# Nanobody substitutions against 4a-hydroxytetrahydrobiopterin dehydratase

Target, 4a-hydroxytetrahydrobiopterin dehydratase from Alicyclobacillus (possibly a single domain): MDTPVIEEVLQEWLQEHRDWSRQDKRIRKRFRFKTFPESIQFVNQVAEIAEEHNHHPFIQIDFRVVTLELTSWHARGITVLDLQLADKYDALVED

Starting nanobody, numbered sequentially along the chain: EVQLVESGGGVVQPGGSLRLSCVASRINVRDYVMAWYRQTPGNQRDWLATIFDSGSTYYADSVKGRFTVSRDNAKNTVYLQMNSLRPEDTALYYCRDLLENYWGQGTLVTVSS

Predicted starting complex, target first:
């Protein structure tokens, strides 16, 4: 079904998204908020997007910091869907 | 199921230009990640360019500066503008949906004097 993203595309994407990092077969970003309710609101928005695309990130909530990790289990690595969804999660916190 | 139909291939002289089209059905290219590939006989399909639903574009080194991927969401069409064509660009060109992994049938480009 899905295949891992071409490495050249992934590296260029990461250069344009410096707040995202790669750890092996996952991409990760920490989102920081002023209050705990804001972090929970962000998580609910993430959940709506994840349900819409039937593709869910790992979500870790440490008070006002939310860490998202994305990978595609079936493809055993990072896919273009992971990058597409990462862009959507970034859009939730853009000015 | 998704259907992708390429067109615009043909014969062109070195240095010339062509614009390929990929018309999609049963998906909206606006929401998808679309790519162009090419293939010569006996070889694997080579990735050329990708356009994300965000509008961001990425290119293989071999075509950077010469090829441009774009789309027209109203026509549900993805384009590959190919400039400064060289004989080594002769290939069968494919459109691909990278989210559901559907391919078009291909359109032939021949660069020859």
């Amino acid at each position: 079904m899905d295949t891992p993203v071409i490495e050249e595309v992934l590296q260029e994407w990461l250069q344009e998204h410096r707040d995202w990092s790669r750890q092996d077969k996952r991409i990760r970003k920490r989102f920081r908020f002023k209050t705990f309710p804001e972090s929970i609101q962000f998580v609910n928005q993430v959940a709506e997007i994840a349900e819409e695309h039937n593709h869910h990130p790992f979500i870790q909530i440490d008070f006002r910091v939310v860490t998202l990790e994305l990978t595609s289990w079936h493809a055993r690595g990072i896919t273009v869907l992971d990058l597409q969804l990462a862009d959507k999660y970034d859009a939730l916190v853009e000015d | 199921e998704v259907q992708l139909v390429e067109s615009g291939g043909g014969v062109v002289q070195p240095g010339g230009s062509l614009r390929l089209s990929c018309v999609a059905s049963r998906i909206n290219v606006r929401d998808y990640v679309m790519a162009w590939y090419r293939q010569t006989p006996g070889n694997q399909r080579d990735w050329l360019a990708t356009i994300f639903d965000s509008g961001s574009t990425y290119y293989a080194d071999s075509v950077k500066g010469r090829f441009t991927v774009s789309r027209d969401n109203a026509k549900n069409t993805v384009y590959l503008q190919m400039n400064s064509l060289r004989p080594e660009d002769t290939a069968l060109y494919y459109c691909r949906d990278l989210l559901e992994n559907y391919w078009g049938q291909g359109t032939l480009v021949t660069v020859s004097s």

All structures and outcomes described here were predicted by computer, not measured.

## Step 1. D53T, T57I and N101D

The starting nanobody, as the best design so far, served as the parent. Its CDR2 residue D53 packed against and hydrogen-bonded to target Q84 and formed a salt bridge with target K88. Binder T57 had no consistent contact, and N101 in CDR3 grazed target M1.

The binder bearing D53T, T57I and N101D was predicted to underperform the parent by a wide margin, with no reliable bound structure. Threonine lacks the charge to pair with K88, a plausible cause, though the three substitutions could not be separated.

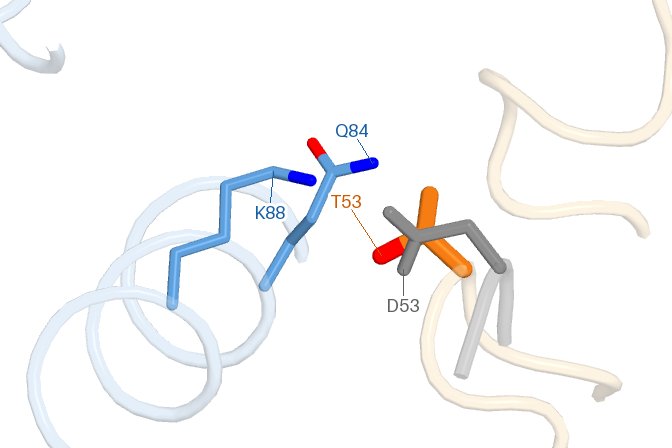
D53T laid onto the parent's pose near target Q84 and K88, with the old side chain gray, the new one orange and target residues blue. Here and below, any dashes link polar atoms that lie close in one sampled model; the text goes by what most predictions agree on, which may be fewer bonds.

## Step 2. L98A

L98, in the parent's CDR3, rested against target V80. With L98A, predicted binding deteriorated sharply, and the binder could not be placed with confidence. Alanine's lone methyl group was probably too short to cover V80.

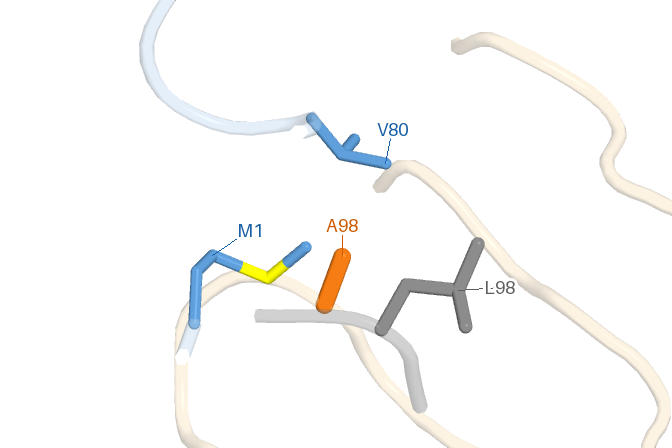
L98A with target M1 and V80.

## Step 3. F52M

The CDR2 residue F52 lay against a hydrophobic patch formed by target V9, V80 and L83. According to the prediction, the F52M variant bound the target less well than the parent.

Methionine kept only the L83 contact. Binder V33 also lost its packing against target Q84, and binder D53 came near the like-charged target D87. A slender, flexible chain apparently could not span the patch as a broad aromatic ring did.

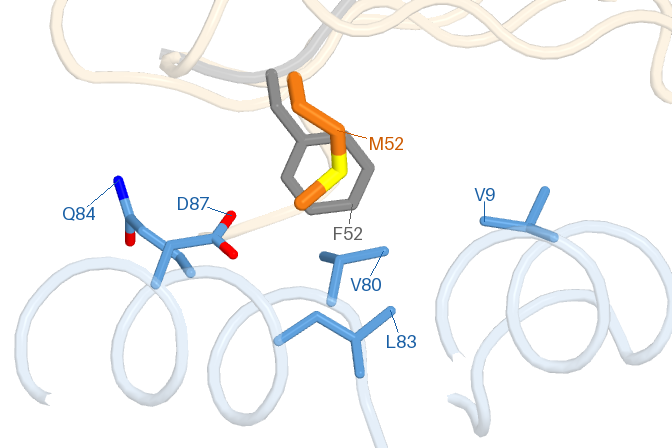
F52M with target V9, V80, L83, Q84 and D87.

## Step 4. V33E, L98M and L99W

All three binder positions touched target V80. V33 in CDR1 also met target Q84, and L99 in CDR3 met target L81.

With V33E, L98M and L99W, the complex was expected to form far less readily, and no dependable pose emerged. A charge at position 33 or a bulky ring at 99 may have fitted poorly against this largely nonpolar surface.

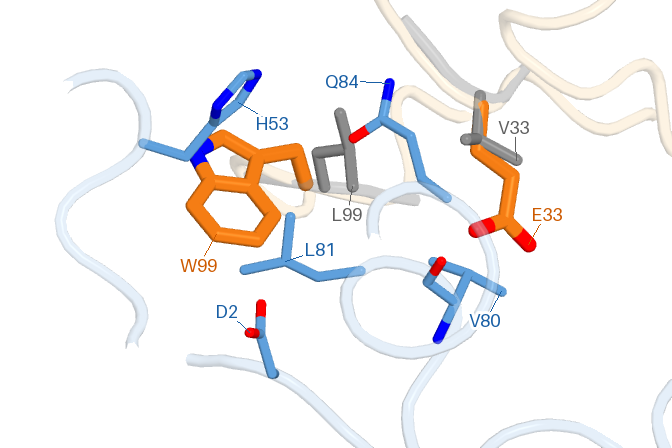
L99W and V33E laid onto the parent's pose near target V80, L81 and Q84.

## Step 5. L98W, L99V and N101K

These substitutions replaced the two CDR3 leucines covering target V80 and L81, along with the asparagine near target M1.

The resulting binder fell far short of the parent in the prediction, and its position on the target was uncertain. Tryptophan may have been too large beside V80, but no single substitution could be blamed.

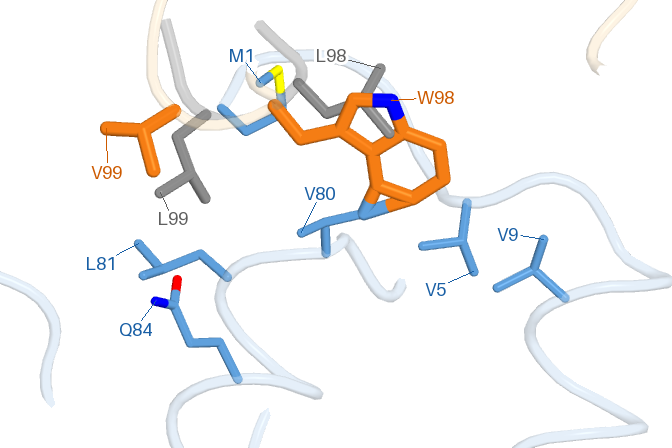
L98W and L99V with target residues including V80 and L81.

## Step 6. D31Y and D53G

Both binder aspartates engaged target Q84, D31 in CDR1 through a backbone hydrogen bond. D53 also paired with target K88.

Under D31Y and D53G, modelled binding dropped steeply, leaving no trustworthy arrangement of the two proteins. Backbone bonds can survive a change of side chain, so losing the D53 carboxylate was the likelier cause, although this pair did not establish it.

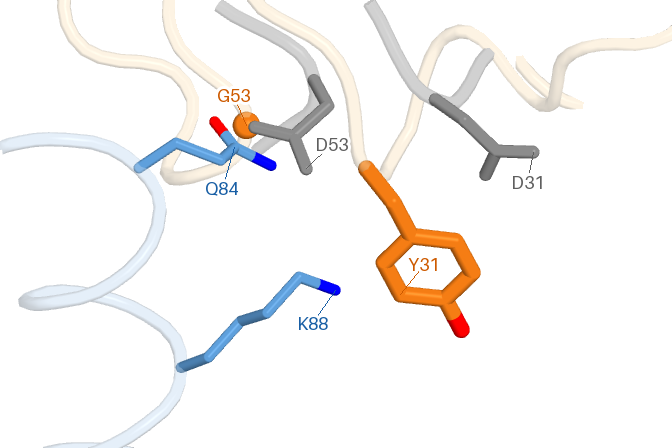
D53G and D31Y with target Q84 and K88.

## Step 7. V33I and L99F

Binder V33 sat against target V80 and Q84, and binder L99 against V80 and L81. The prediction had the V33I, L99F variant binding much worse than the parent, without a well-defined complex.

Both substitutions preserved hydrophobic character while adding volume, which suggested that at least one site had little room to spare.

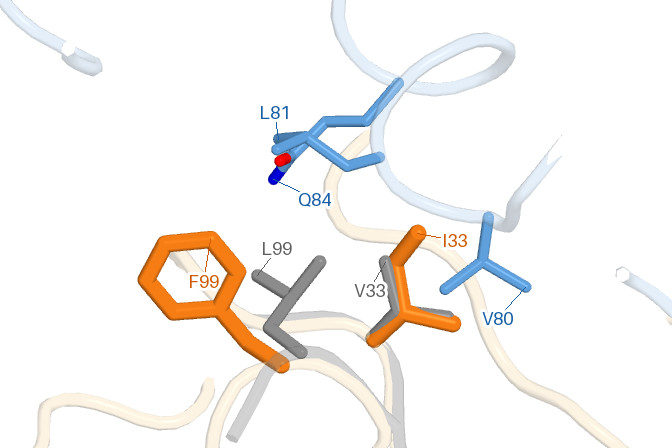
L99F and V33I laid onto the parent's pose near target V80, L81 and Q84.

## Step 8. F52Q

Binder F52, which bridged target V9, V80 and L83, was changed to glutamine. The complex was predicted to form much less readily, and no convincing pose was found.

Methionine had at least been nonpolar. An amide probably suited the patch even less, since these target side chains offer no hydrogen-bonding partners.

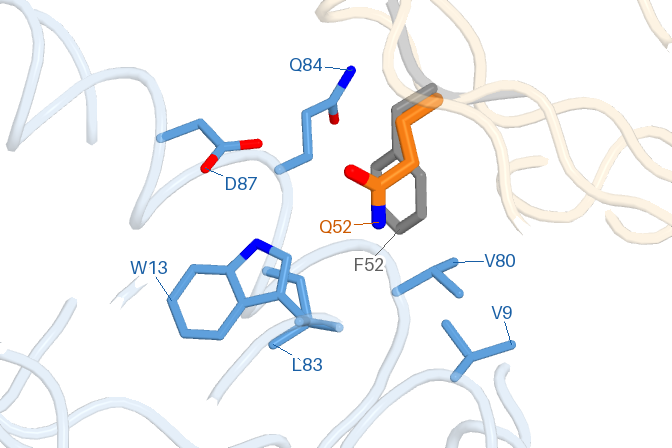
F52Q laid onto the parent's pose near target residues including V9, V80 and L83.

## Step 9. L98E and N101Y

In the parent's CDR3, L98 contacted target V80, while N101 only brushed target M1. The binder bearing L98E and N101Y outperformed the parent in the prediction and became the new parent.

E98 still packed against V80, presumably through the methylene groups that alanine lacked. Y101 lay against target M1 and D2 and hydrogen-bonded to the backbone of target T3. Elsewhere, binder W47 gained contact with target E8, and binder V33 lost contact with target Q84. Tyrosine's reach to the N-terminal loop offered a likely explanation, but neither substitution was tested alone.

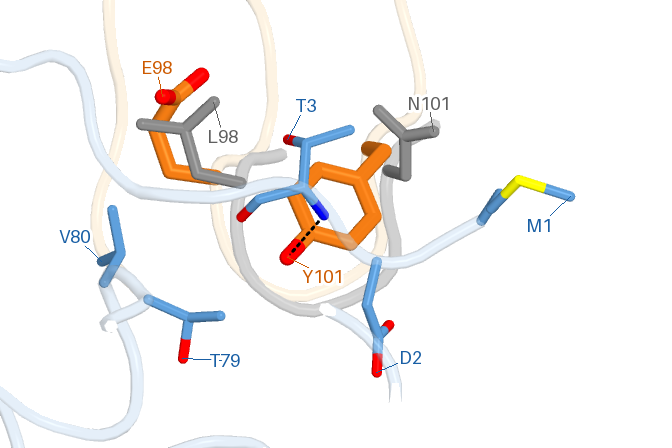
N101Y and L98E with target M1, D2, T3, T79 and V80.

## Step 10. D53G

Binder D53 still held target Q84 by packing and a hydrogen bond, and target K88 by a salt bridge. With D53G alone, computed binding deteriorated greatly relative to the parent.

Glycine made no lasting contact with the target. This isolated substitution showed the importance of the aspartate, most likely because one short, charged side chain served two polar partners.

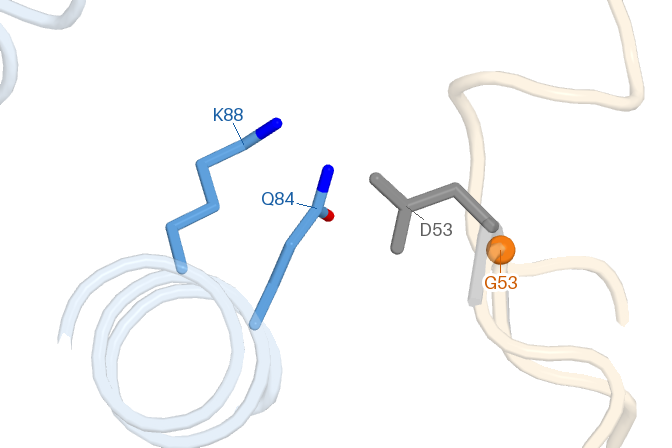
D53G with target Q84 and K88.

## Step 11. Y32H, V33G and L99V

In the parent, Y32 of CDR1 had no regular target contact, V33 touched target V80, and L99 touched target V80 and L81. According to the prediction, the Y32H, V33G, L99V variant bound better, and all three substitutions were carried forward.

H32 skimmed target Q84, G33 formed a backbone hydrogen bond to it, and V99 retained only L81. Binder D53 added a backbone hydrogen bond to Q84, while binder R96 gained a hydrogen bond to target T3 and binder Y101 packed against it. Binder D31 lost its bond to Q84, and binder K64 its salt bridge to target E12.

Smaller side chains may have let the loops settle closer, though the credit belonged to the set. L99V had also appeared in step 5, so that loss did not rule it out.

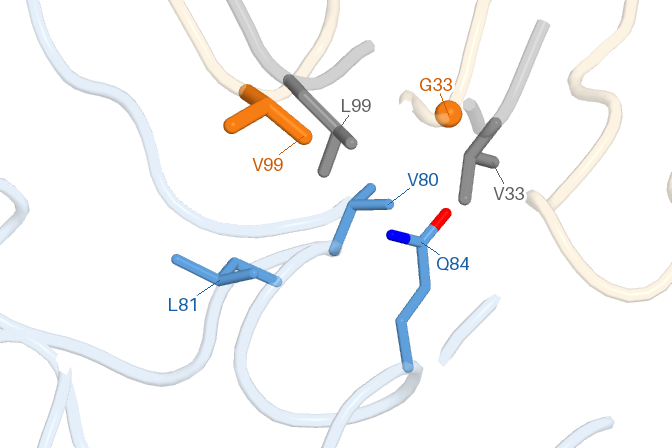
L99V and V33G with target V80, L81 and Q84.

## Step 12. H32S

The parent's H32 made only glancing contact with target Q84. With H32S, the complex was expected to form more readily, and this variant became the parent.

Serine touched Q84 just as lightly, so the contacts did not explain the gain.

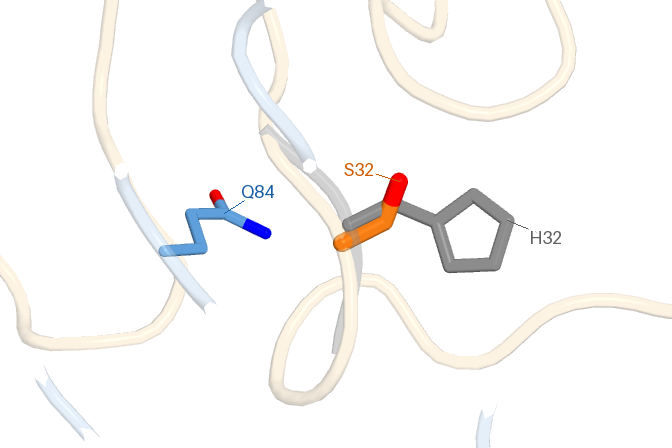
H32S with target Q84.

## Step 13. G33A and D53E

Binder G33 and D53 both made backbone hydrogen bonds to target Q84. D53 also gave Q84 a second hydrogen bond, packed against it and paired with target K88. The binder carrying G33A and D53E was predicted to underperform the parent.

A33 lost the hydrogen bond and only grazed target V80 and Q84. E53 kept the backbone bond and salt bridge but lost the other Q84 contacts, and binder Y101 no longer packed against target T3. Each substitution added just one carbon, suggesting a close fit around Q84 that preserving charge alone did not maintain.

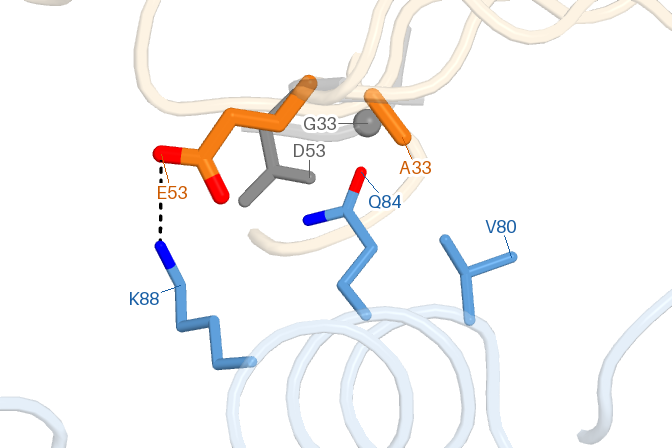
D53E and G33A with target V80, Q84 and K88.

## Step 14. S54A and Y58W

In the binder's CDR2, S54 lightly touched target D87, while Y58 packed against target V9 and E12 and hydrogen-bonded to target E16. With S54A and Y58W, predicted binding fell far below the parent's.

A54 had no persistent contact. W58 packed against target V9, E12, W13 and E16 but lost the hydrogen bond. Binder K64 regained its salt bridge to E12, while binder D61 approached that same negative residue. Broader packing may not have repaid the missing hydroxyl groups and the charge repulsion.

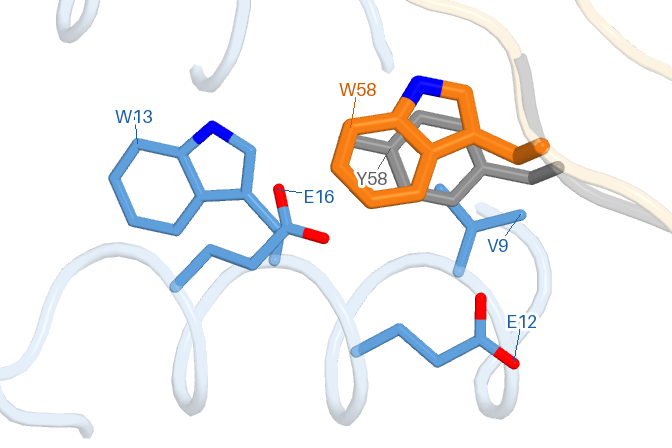
Y58W with target V9, E12, W13 and E16.

## Step 15. R96S and V99I

In the parent's CDR3, R96 hydrogen-bonded to target T3 and the backbone of target M1, and V99 packed against target L81. The R96S, V99I variant was computed to bind far worse than the parent.

S96 made no sustained contact. I99 reached target V80 as well as L81, and binder K64 again paired with target E12. Serine was probably too short to replace arginine's bonds to the N-terminal loop, although a cost from isoleucine could not be excluded.

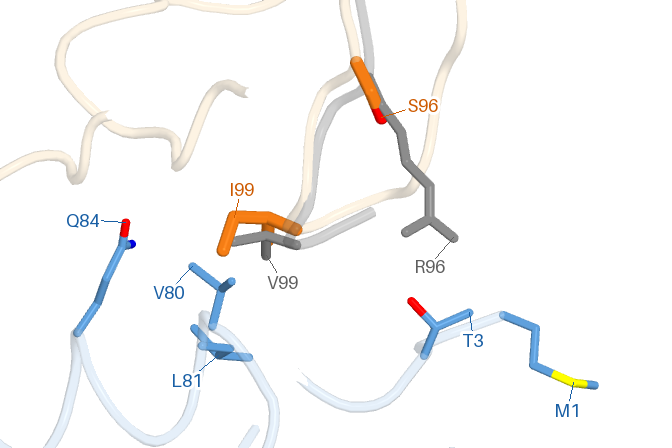
V99I and R96S with target M1, T3, V80, L81 and Q84.

## Step 16. F52D

Binder F52 now contacted target Q84 as well as V9, V80 and L83. With F52D, the complex was predicted to form far less readily, and the binding pose was unresolved.

Aspartate removed the ring and would have placed a charge against nonpolar side chains, a likely mismatch consistent with the glutamine result.

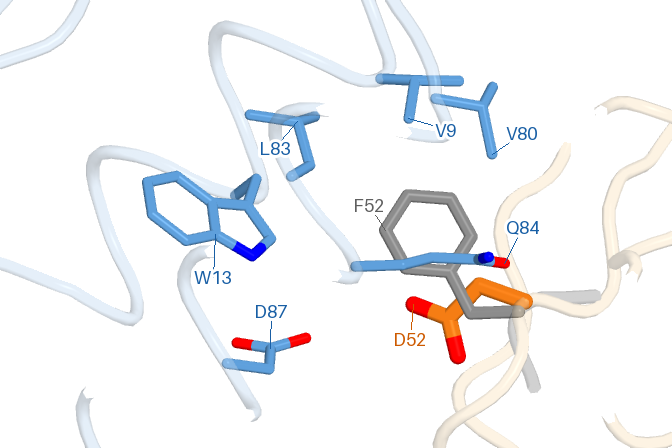
F52D laid onto the parent's pose near target residues including V9, V80, L83 and Q84.

## The final design and the target's preferences

The best design came from step 12 and carried Y32S, V33G, L98E, L99V and N101Y. It had a confidently modelled interface and was predicted to bind far better than the starting nanobody.

Final sequence: EVQLVESGGGVVQPGGSLRLSCVASRINVRDSGMAWYRQTPGNQRDWLATIFDSGSTYYADSVKGRFTVSRDNAKNTVYLQMNSLRPEDTALYYCRDEVEYYWGQGTLVTVSS

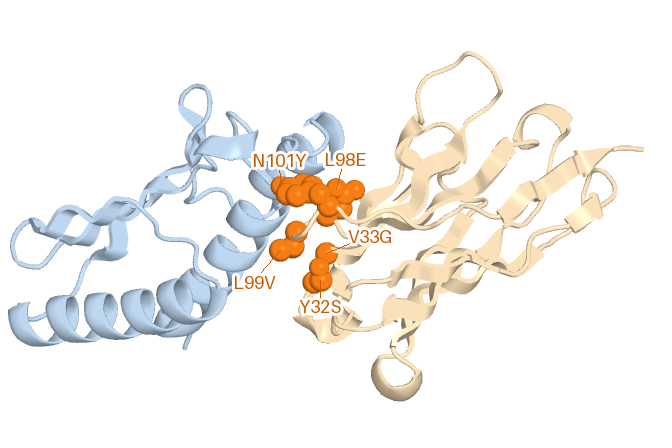
The final complex, with the target pale blue, the binder pale orange and side chains that differ from the start as orange spheres.

The predictions favored an aromatic ring at binder position 52, over target V9, V80 and L83, and aspartate at 53, serving target Q84 and K88. These had the firmest support, since every replacement lost ground, even when made alone. Serine was preferred to histidine at binder position 32, and position 98 appeared to need enough length to reach target V80.

Combined substitutions gave more tentative support to glycine at binder position 33, bonding to target Q84, and compact valine at 99, against target L81. They also favored long hydrogen-bonding side chains, binder R96 and Y101, at the target's N-terminal loop, and tyrosine at 58 beside target E16. Framework W47, never varied, covered target I6 and V9.

The predictions argued against polar or charged residues at binder position 52, removing the side chain at 53, shortening 96 or 98, and adding bulk at 33 or 99. Extra packing did not by itself make a better design when hydrogen bonds were lost along the way.